Designing a nanobody against a bacterial carbonic anhydrase

The target is a carbonic anhydrase from the Isosphaeraceae family, and the sequence used may represent just one domain of it. The site lies where a helix runs alongside a strand, and the nanobody reaches it with its CDR3 loop. All structures and binding outcomes here are computational predictions, with no assay behind them.

Target sequence: MAADRQLDQYLKSVIDPMLKEDGDKVLLLSCIDLRFPNRIIDTMDGLGYRGKYYHLAMAGASHAARHNAEWTATFEQHLDFAVAEGHVKGVIILDHMDCKAYELYENVPPNSEEERLRHIEVASSVAIAVVERHPTLAGYVHAYLMPKELTEEIAHA

Starting nanobody: QVQLVESGGGLVQAGGSLRLSCAASRRISELGSMAWFRQAPGKEREFVAKINIKTGSTTYGDSVKGRFTISRDNAEYLVYLQMDSLKPEDTAVYYCAATPVGFAGFGEDFFAYWGQGTQVTVSS

In silico complex, binder last:
């Protein structure tokens, strides 16, 4: 599908420059939404990034990283740890459309143009704040907004 | 909020050239990237070209590489699309778009701000 190819092409284009030396890692922030974890893992494996990233999942992804005092502090603590101890050279922010945290806490109708614009603005704010906190990451903090079409069917347990 | 206004569209014969302009309501230095997209009748909107405002780095769609050039003016309010060696297949409405810092992609979903478009028609 075009959406799958767009995600793959994007991630490769922004992650490859982050992984210059053996041991370099990426911090990947995504939402806790159960529809995406397997897709994210499969994408990263298929692009050759197994073992090259730390995965942090928080409700609303960029929302948690920016617009909730306690969740933002938790994200910042994990970011600080990843940079200091984890050889992290870049950050990927993977928001997704039809996000419940955005509906509830950013007050946008689900799967709407308002939701799309809010994701873009909040994720950009996260990228700015991350670079402000860790200037060595300048040029290596990037976001993607996954469309609803990338939703995975949740299997019965 | 940023408003974008395209200009420079029109009718041109195949093999000709046009230069499109996109005027932003704010200094473009406040943006991450600016881009051009196009949509022909009955087709999906497609990526044409993007410029990273801070670095000047450019990216082009495969169908326009070598013929089109995106650039920005020194006054920091305008982005251009120079379109050379035009073909009838380039006939489309051309849209200017922009997004904040942090988005490096070239799909339309990365772009928060859009102009209303300008028509380019290339005749045989």
């Amino acid at each position: 599908m075009a959406a799958d190819r767009q995600l793959d092409q994007y991630l490769k284009s922004v992650i490859d420059p982050m992984l210059k030396e053996d041991g370099d890692k990426v911090l990947l922030l995504s939402c806790i939404d159960l529809r995406f974890p397997n897709r994210i893992i499969d994408t990263m494996d298929g692009l050759g990034y197994r073992g090259k990233y730390y995965h942090l999942a928080m409700a609303g992804a960029s929302h948690a990283a920016r617009h909730n005092a306690e969740w933002t502090a938790t994200f910042e603590q994990h970011l600080d740890f990843a940079v200091a101890e984890g050889h992290v050279k870049g950050v990927i922010i993977l928001d997704h459309m039809d996000c419940k945290a955005y509906e509830l806490y950013e007050n946008v109708p689900p799967n709407s143009e308002e939701e799309r614009l809010r994701h873009i603005e909040v994720a950009s704010s996260v990228a700015i704040a991350v670079v402000e906190r860790h200037p060595t990451l300048a040029g290596y903090v990037h976001a993607y907004l996954m469309p609803k079409e990338l939703t995975e069917e949740i299997a019965h347990a | 909020q940023v408003q974008l206004v395209e200009s420079g569209g029109g009718l041109v014969q195949a093999g000709g050239s046009l230069r499109l302009s996109c005027a932003a309501s704010r200094r473009i230095s406040e943006l991450g990237s600016m881009a051009w997209f196009r949509q022909a009748p009955g087709k999906e909107r497609e990526f044409v070209a993007k410029i990273n405002i801070k670095t000047g780095s450019t990216t082009y769609g495969d169908s326009v590489k070598g013929r089109f050039t995106i650039s920005r003016d020194n006054a920091e309010y305008l982005v251009y699309l120079q379109m050379d060696s035009l073909k009838p297949e380039d006939t489309a409405v051309y849209y200017c778009a922009a997004t904040p810092v942090g988005f490096a992609g070239f799909g339309e979903d990365f772009f928060a701000y859009w102009g209303q478009g300008t028509q380019v028609t290339v005749s045989s």

Positions are numbered sequentially along each chain, without an antibody numbering scheme. At the start, binder residues 100 to 103 lie against the target helix around I120 and S124 and reach A143 in the strand, while residues 109 to 112 meet target R116, I120 and Y144. Every substitution is in the binder's CDR3, and each variant is compared with the parent sequence, meaning the best design so far.

What happens on changing V to L at position 101? Predicted affinity is much lower. Valine rests against target I128 while its backbone hydrogen-bonds to S124, but the leucine variant has no reliable binding pose. The longer side chain may fit poorly against the helix.

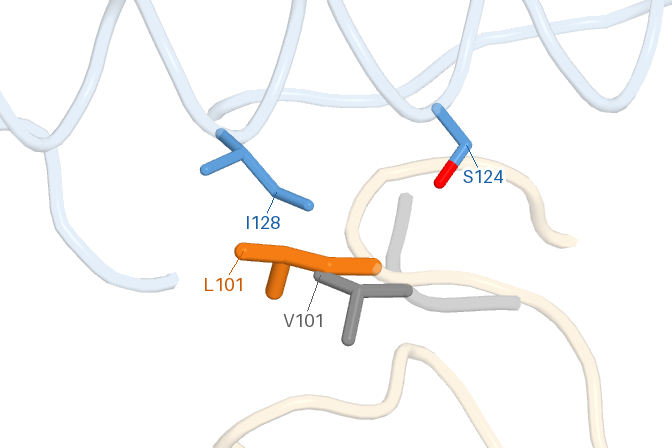
V to L at position 101 beside target S124 and I128, with the old side chain in gray, the new one in orange and target residues in blue. The close-ups each come from a single predicted structure, whose polar contacts are dashed; a bond that most other predictions lack is treated as absent in the text.

How does G to S at position 102 fare? It is computed to be unfavorable. The glycine forms a backbone-to-backbone hydrogen bond with target A143, and with serine the complex cannot be placed with confidence. Serine can make the same backbone bond, so the contacts leave the loss unexplained.

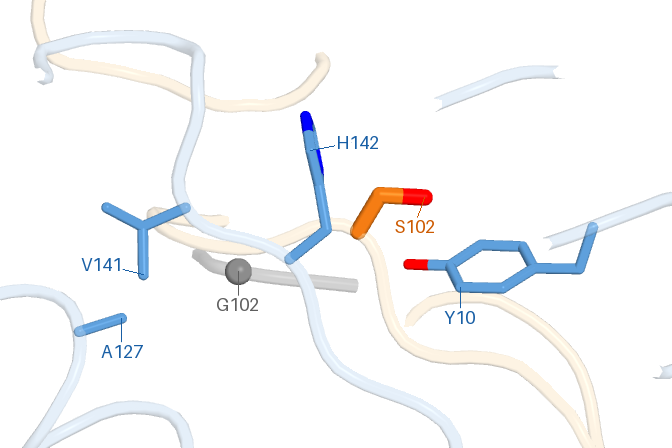
G to S at position 102, with target Y10, A127, V141 and H142.

What about G to R at position 102, F to Y at 111 and Y to F at 113 together? This is a far poorer predicted binder. In the parent, the backbones of 102 and 111 bond to target A143 and R116, and Y113 only grazes E121. No dependable pose remains. A charged arginine could be awkward on this largely nonpolar surface, but its effect is not isolated.

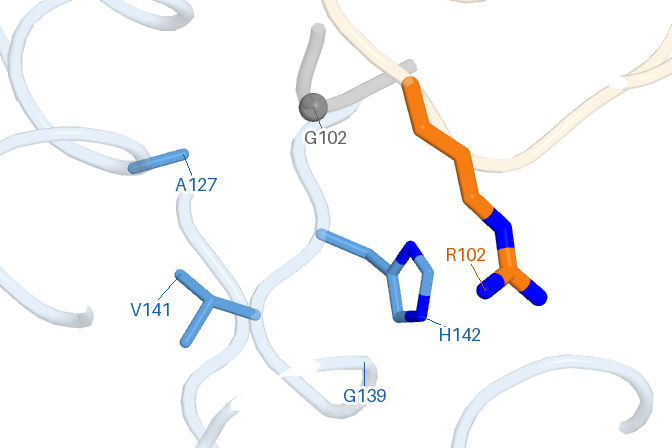
G to R at position 102, laid onto the parent's pose, with target A127, G139, V141 and H142.

Does pairing A to V at position 104 with Y to M at 113 matter? Predicted affinity is sharply lower. Binder A104 only brushes target Y10, V14 and H142, and Y113 is similarly peripheral, yet the variant's pose is uncertain. Such light contacts do not account for the drop.

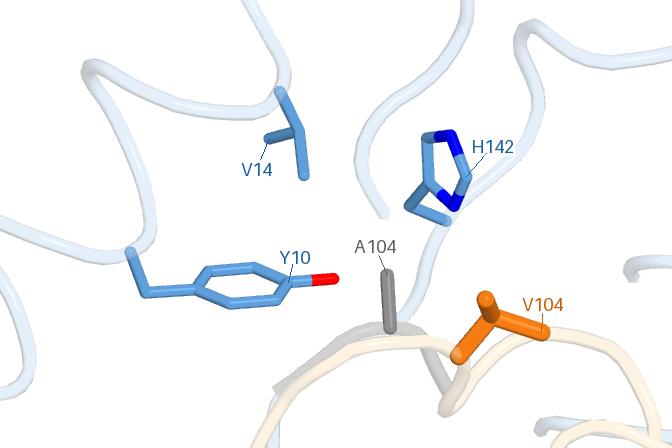
A to V at position 104, with target Y10, V14 and H142.

What does F to Y at position 111 do alone? Predicted affinity is about the same, and the parent stays. Both residues bond to target R116 through their backbone, so the added hydroxyl appears to matter little. This suggests that the earlier triple variant suffered from its other substitutions.

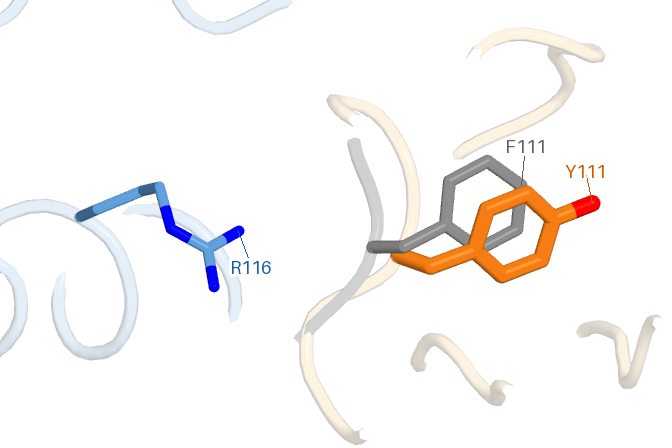
F to Y at position 111, with target R116.

What comes of G to F at position 102 with F to Q at 110? The variant is expected to be a stronger binder and becomes the parent sequence. F102 keeps the bond to target A143 and adds packing against S124, A127 and I128. Q110 still lies against Y144, and now also touches L145 and hydrogen-bonds to its backbone. Elsewhere, binder F106 meets target Q9 and binder D109 meets P147, while V101 loses its contacts and F103 leaves S124. Covering nonpolar surface and satisfying a backbone group are both plausible benefits, so neither substitution gets sole credit.

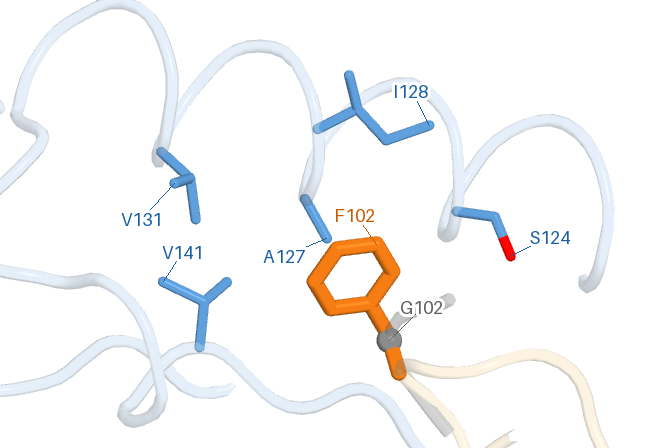
G to F at position 102, with target S124, A127, I128, V131 and V141.

How do V to P at position 101, A to D at 104 and D to E at 109 work together? Predicted affinity is higher, and all three carry forward. P101 restores the backbone bond to target S124, perhaps by stiffening the loop. D104 hydrogen-bonds to H142, where alanine only skimmed Y10. E109 retains the R116 bond and P147 contact without aspartate's close approach to the like-charged target E149. Binder F102 also reaches V131 and V141, and F103 regains S124. Any of these changes could contribute.

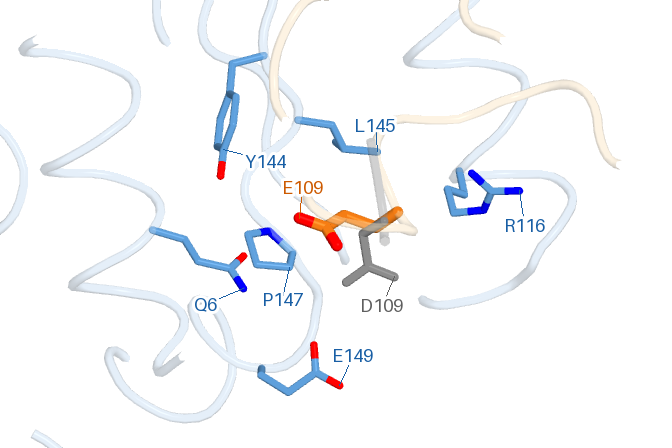
D to E at position 109, with target Q6, R116, Y144, L145, P147 and E149.

What is the effect of E to G at position 109? It is computed to be roughly neutral, so the parent keeps glutamate. Glycine gives up the packing on target P147 but preserves the backbone bond to R116, suggesting that the main chain does the useful work here.

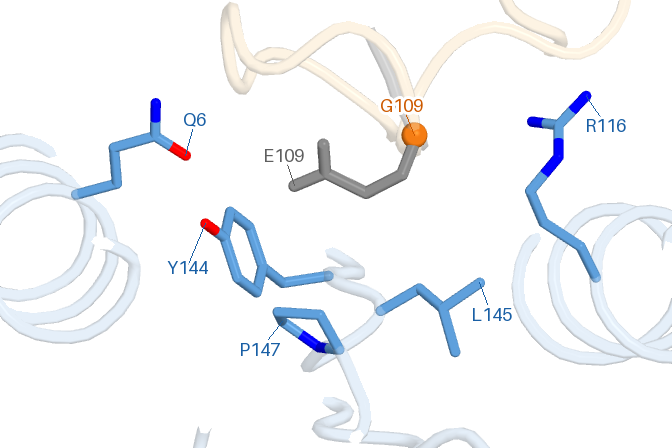
E to G at position 109, with target Q6, R116, Y144, L145 and P147.

And F to K at position 106? This is a better predicted binder, and lysine joins the parent sequence. Phenylalanine sits against target M1, Q6 and Q9, whereas lysine hardly reaches Q9. The lost contacts do not explain a gain, though a flexible, charged side chain may suit this fairly polar edge better than a ring.

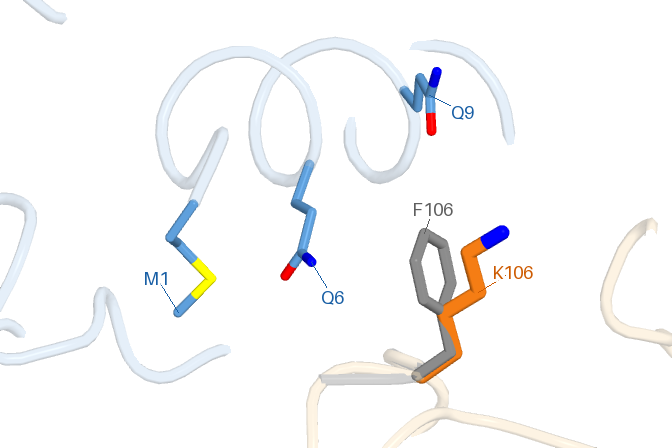
F to K at position 106, with target M1, Q6 and Q9.

What follows from F to Y at position 102 with Q to V at 110? The pair is computed to be strongly unfavorable and yields no trustworthy pose. Tyrosine brings a hydroxyl to where F102 nestles among target A127, I128, V131 and V141. Valine lacks the amide that lets Q110 bond to the L145 backbone. Either could be responsible.

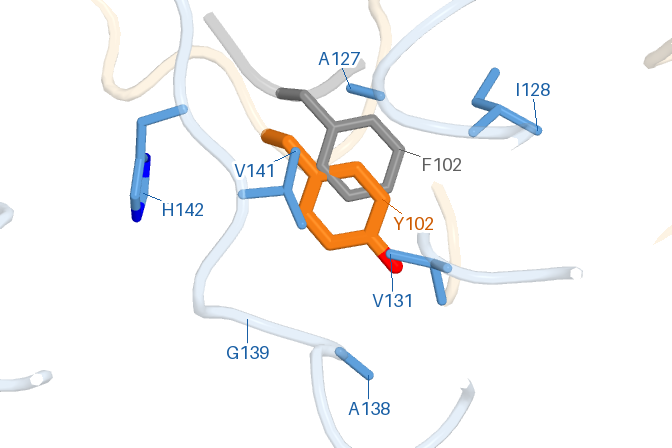
F to Y at position 102, with target A127, I128, V131, A138, G139, V141 and H142.

How about P to S at position 100 with F to D at 103? The variant is expected to be a much weaker binder. Binder P100 lies on target I120 and S124, while F103 spans I120, A123, S124, A143 and Y144. The variant has no well-defined pose, plausibly because small polar residues, one of them charged, are a poor match for this mostly hydrophobic patch.

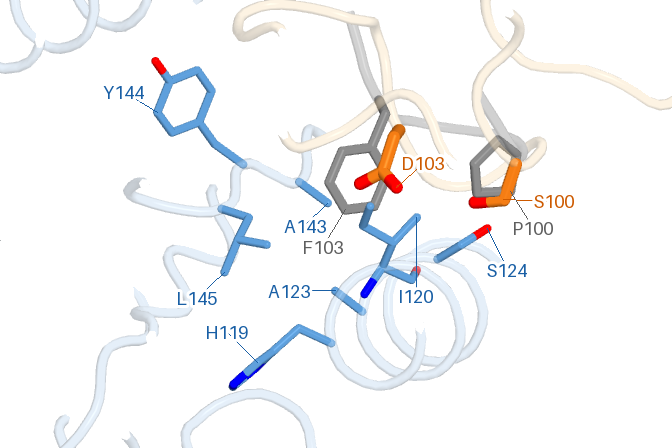
F to D at position 103 and P to S at 100, laid onto the parent's pose, with target H119, I120, A123, S124, A143, Y144 and L145.

What if the only substitution is F to G at position 103? Predicted affinity is far lower, and the binding mode becomes uncertain. Glycine removes the side chain that bridges the target's helix and strand. Losing that nonpolar bulk seems costly even without an added charge, and glycine may also loosen the loop.

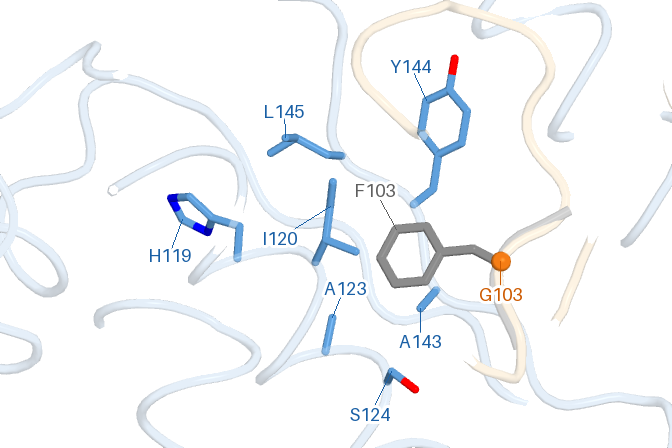
F to G at position 103, with target H119, I120, A123, S124, A143, Y144 and L145.

Where does F to H at position 102 with F to M at 103 lead? It is computed to be favorable, and both enter the parent sequence. H102 keeps the A143 bond and the packing on target A127 and I128, trading contact with the V131 and V141 side chains for a hydrogen bond to the V141 backbone. M103 releases A123 and S124 but still covers I120, A143 and Y144. Binder D104 now packs against H142, and its hydrogen bond there shows up afresh. A ring that can hydrogen-bond and a flexible hydrophobic neighbor may fit well together, though their separate effects are unknown.

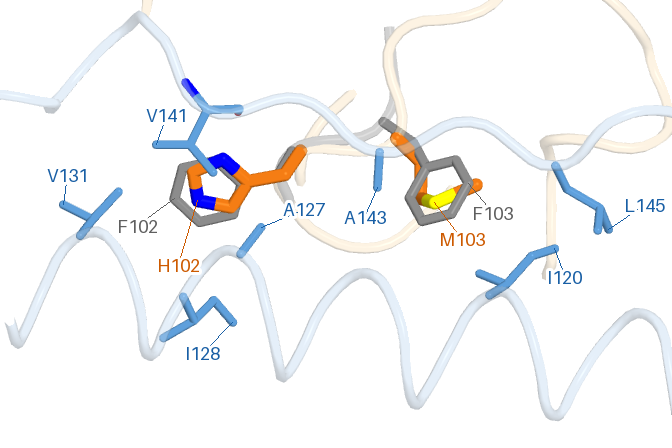
F to H at position 102 and F to M at 103, with target I120, A127, I128, V131, V141, A143 and L145.

What does P to V at position 100 bring? The result is a much poorer predicted binder, with no credible pose to replace the one in which proline rests on target I120 and S124. Valine is also nonpolar, so proline's shape or its restraint on the backbone is probably what counts.

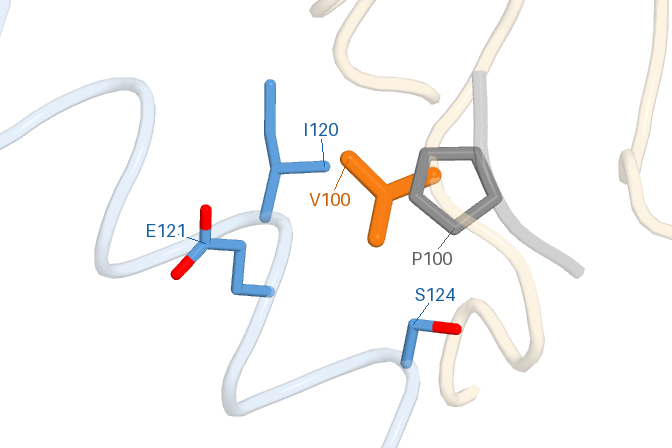
P to V at position 100, laid onto the parent's pose, with target I120, E121 and S124.

How does F to I at position 111 compare? Predicted affinity is lower. The backbone bond to target R116 survives, but binder A112 no longer packs on I120, nor D104 on H142, and binder E109 approaches the negative target E149. Since tyrosine is tolerated here, an aromatic ring may help hold the loop in shape.

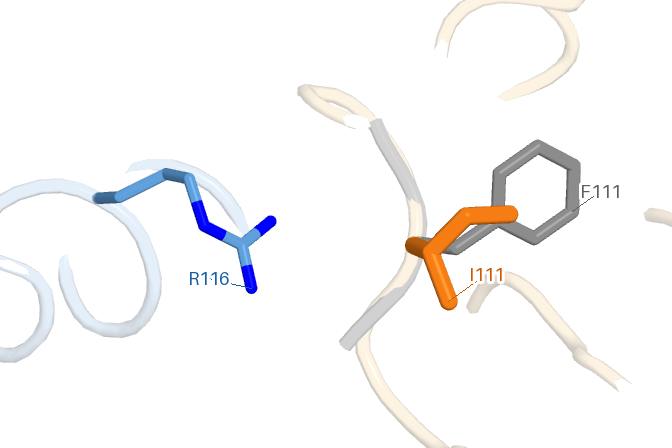
F to I at position 111, with target R116.

What about E to D at position 108 together with F to I at 111? This variant is expected to be a far weaker binder. Either acid at 108 makes only glancing contact with target R116. I111 keeps its backbone bond, while A112 again loses I120 and E109 again nears E149. The shorter acid seems to add to isoleucine's cost, although the contacts do not show how.

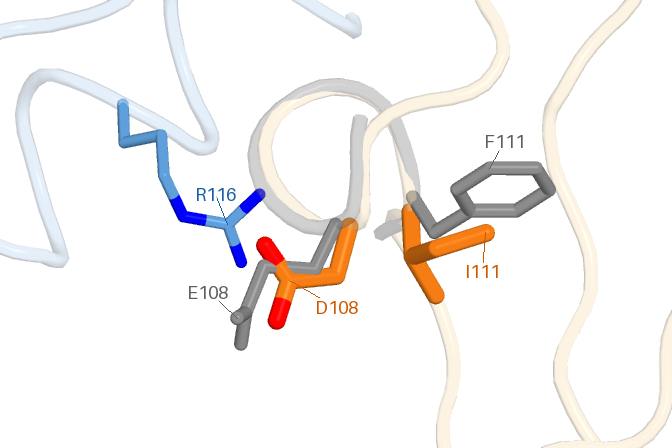
F to I at position 111 and E to D at 108, with target R116.

The best design overall carries P101, H102, M103, D104, K106, E109 and Q110. Its predicted affinity is much higher than that of the starting nanobody, and its interface is modelled with confidence.

Final nanobody: QVQLVESGGGLVQAGGSLRLSCAASRRISELGSMAWFRQAPGKEREFVAKINIKTGSTTYGDSVKGRFTISRDNAEYLVYLQMDSLKPEDTAVYYCAATPPHMDGKGEEQFAYWGQGTQVTVSS

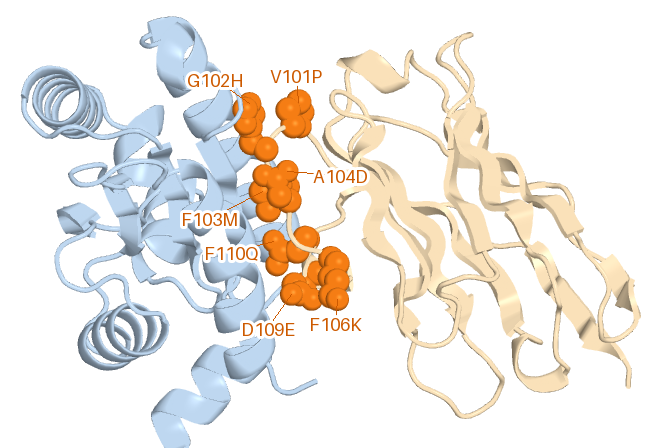
The final complex, with the target in pale blue, the binder in pale orange and side chains that differ from the start as orange spheres.

On this target, the predictions favor a loop that covers the nonpolar surface between helix and strand while hydrogen-bonding along both. Binder positions 100 to 103 form the core: prolines at 100 and 101 against target I120, S124 and I128, a ring at 102 with its backbone paired to A143, and a sizeable hydrophobic side chain at 103. The preferred pairing at 102 and 103 is histidine with methionine. Aspartate at 104 and glutamine at 110, each introduced alongside other substitutions, offer hydrogen bonds to target H142 and the L145 backbone. Binder positions 109 and 111 hold R116 through their backbones, with 109 tolerating glycine and 111 favoring an aromatic ring, while A112 rests on I120. At 106, lysine is preferred to phenylalanine.

The predictions argue against valine at 100, leucine at 101, serine at 102, glycine at 103 and isoleucine at 111. Arginine or tyrosine at 102, aspartate at 103 or 108, and valine at 104 or 110 also warrant caution, though these appear only in combinations.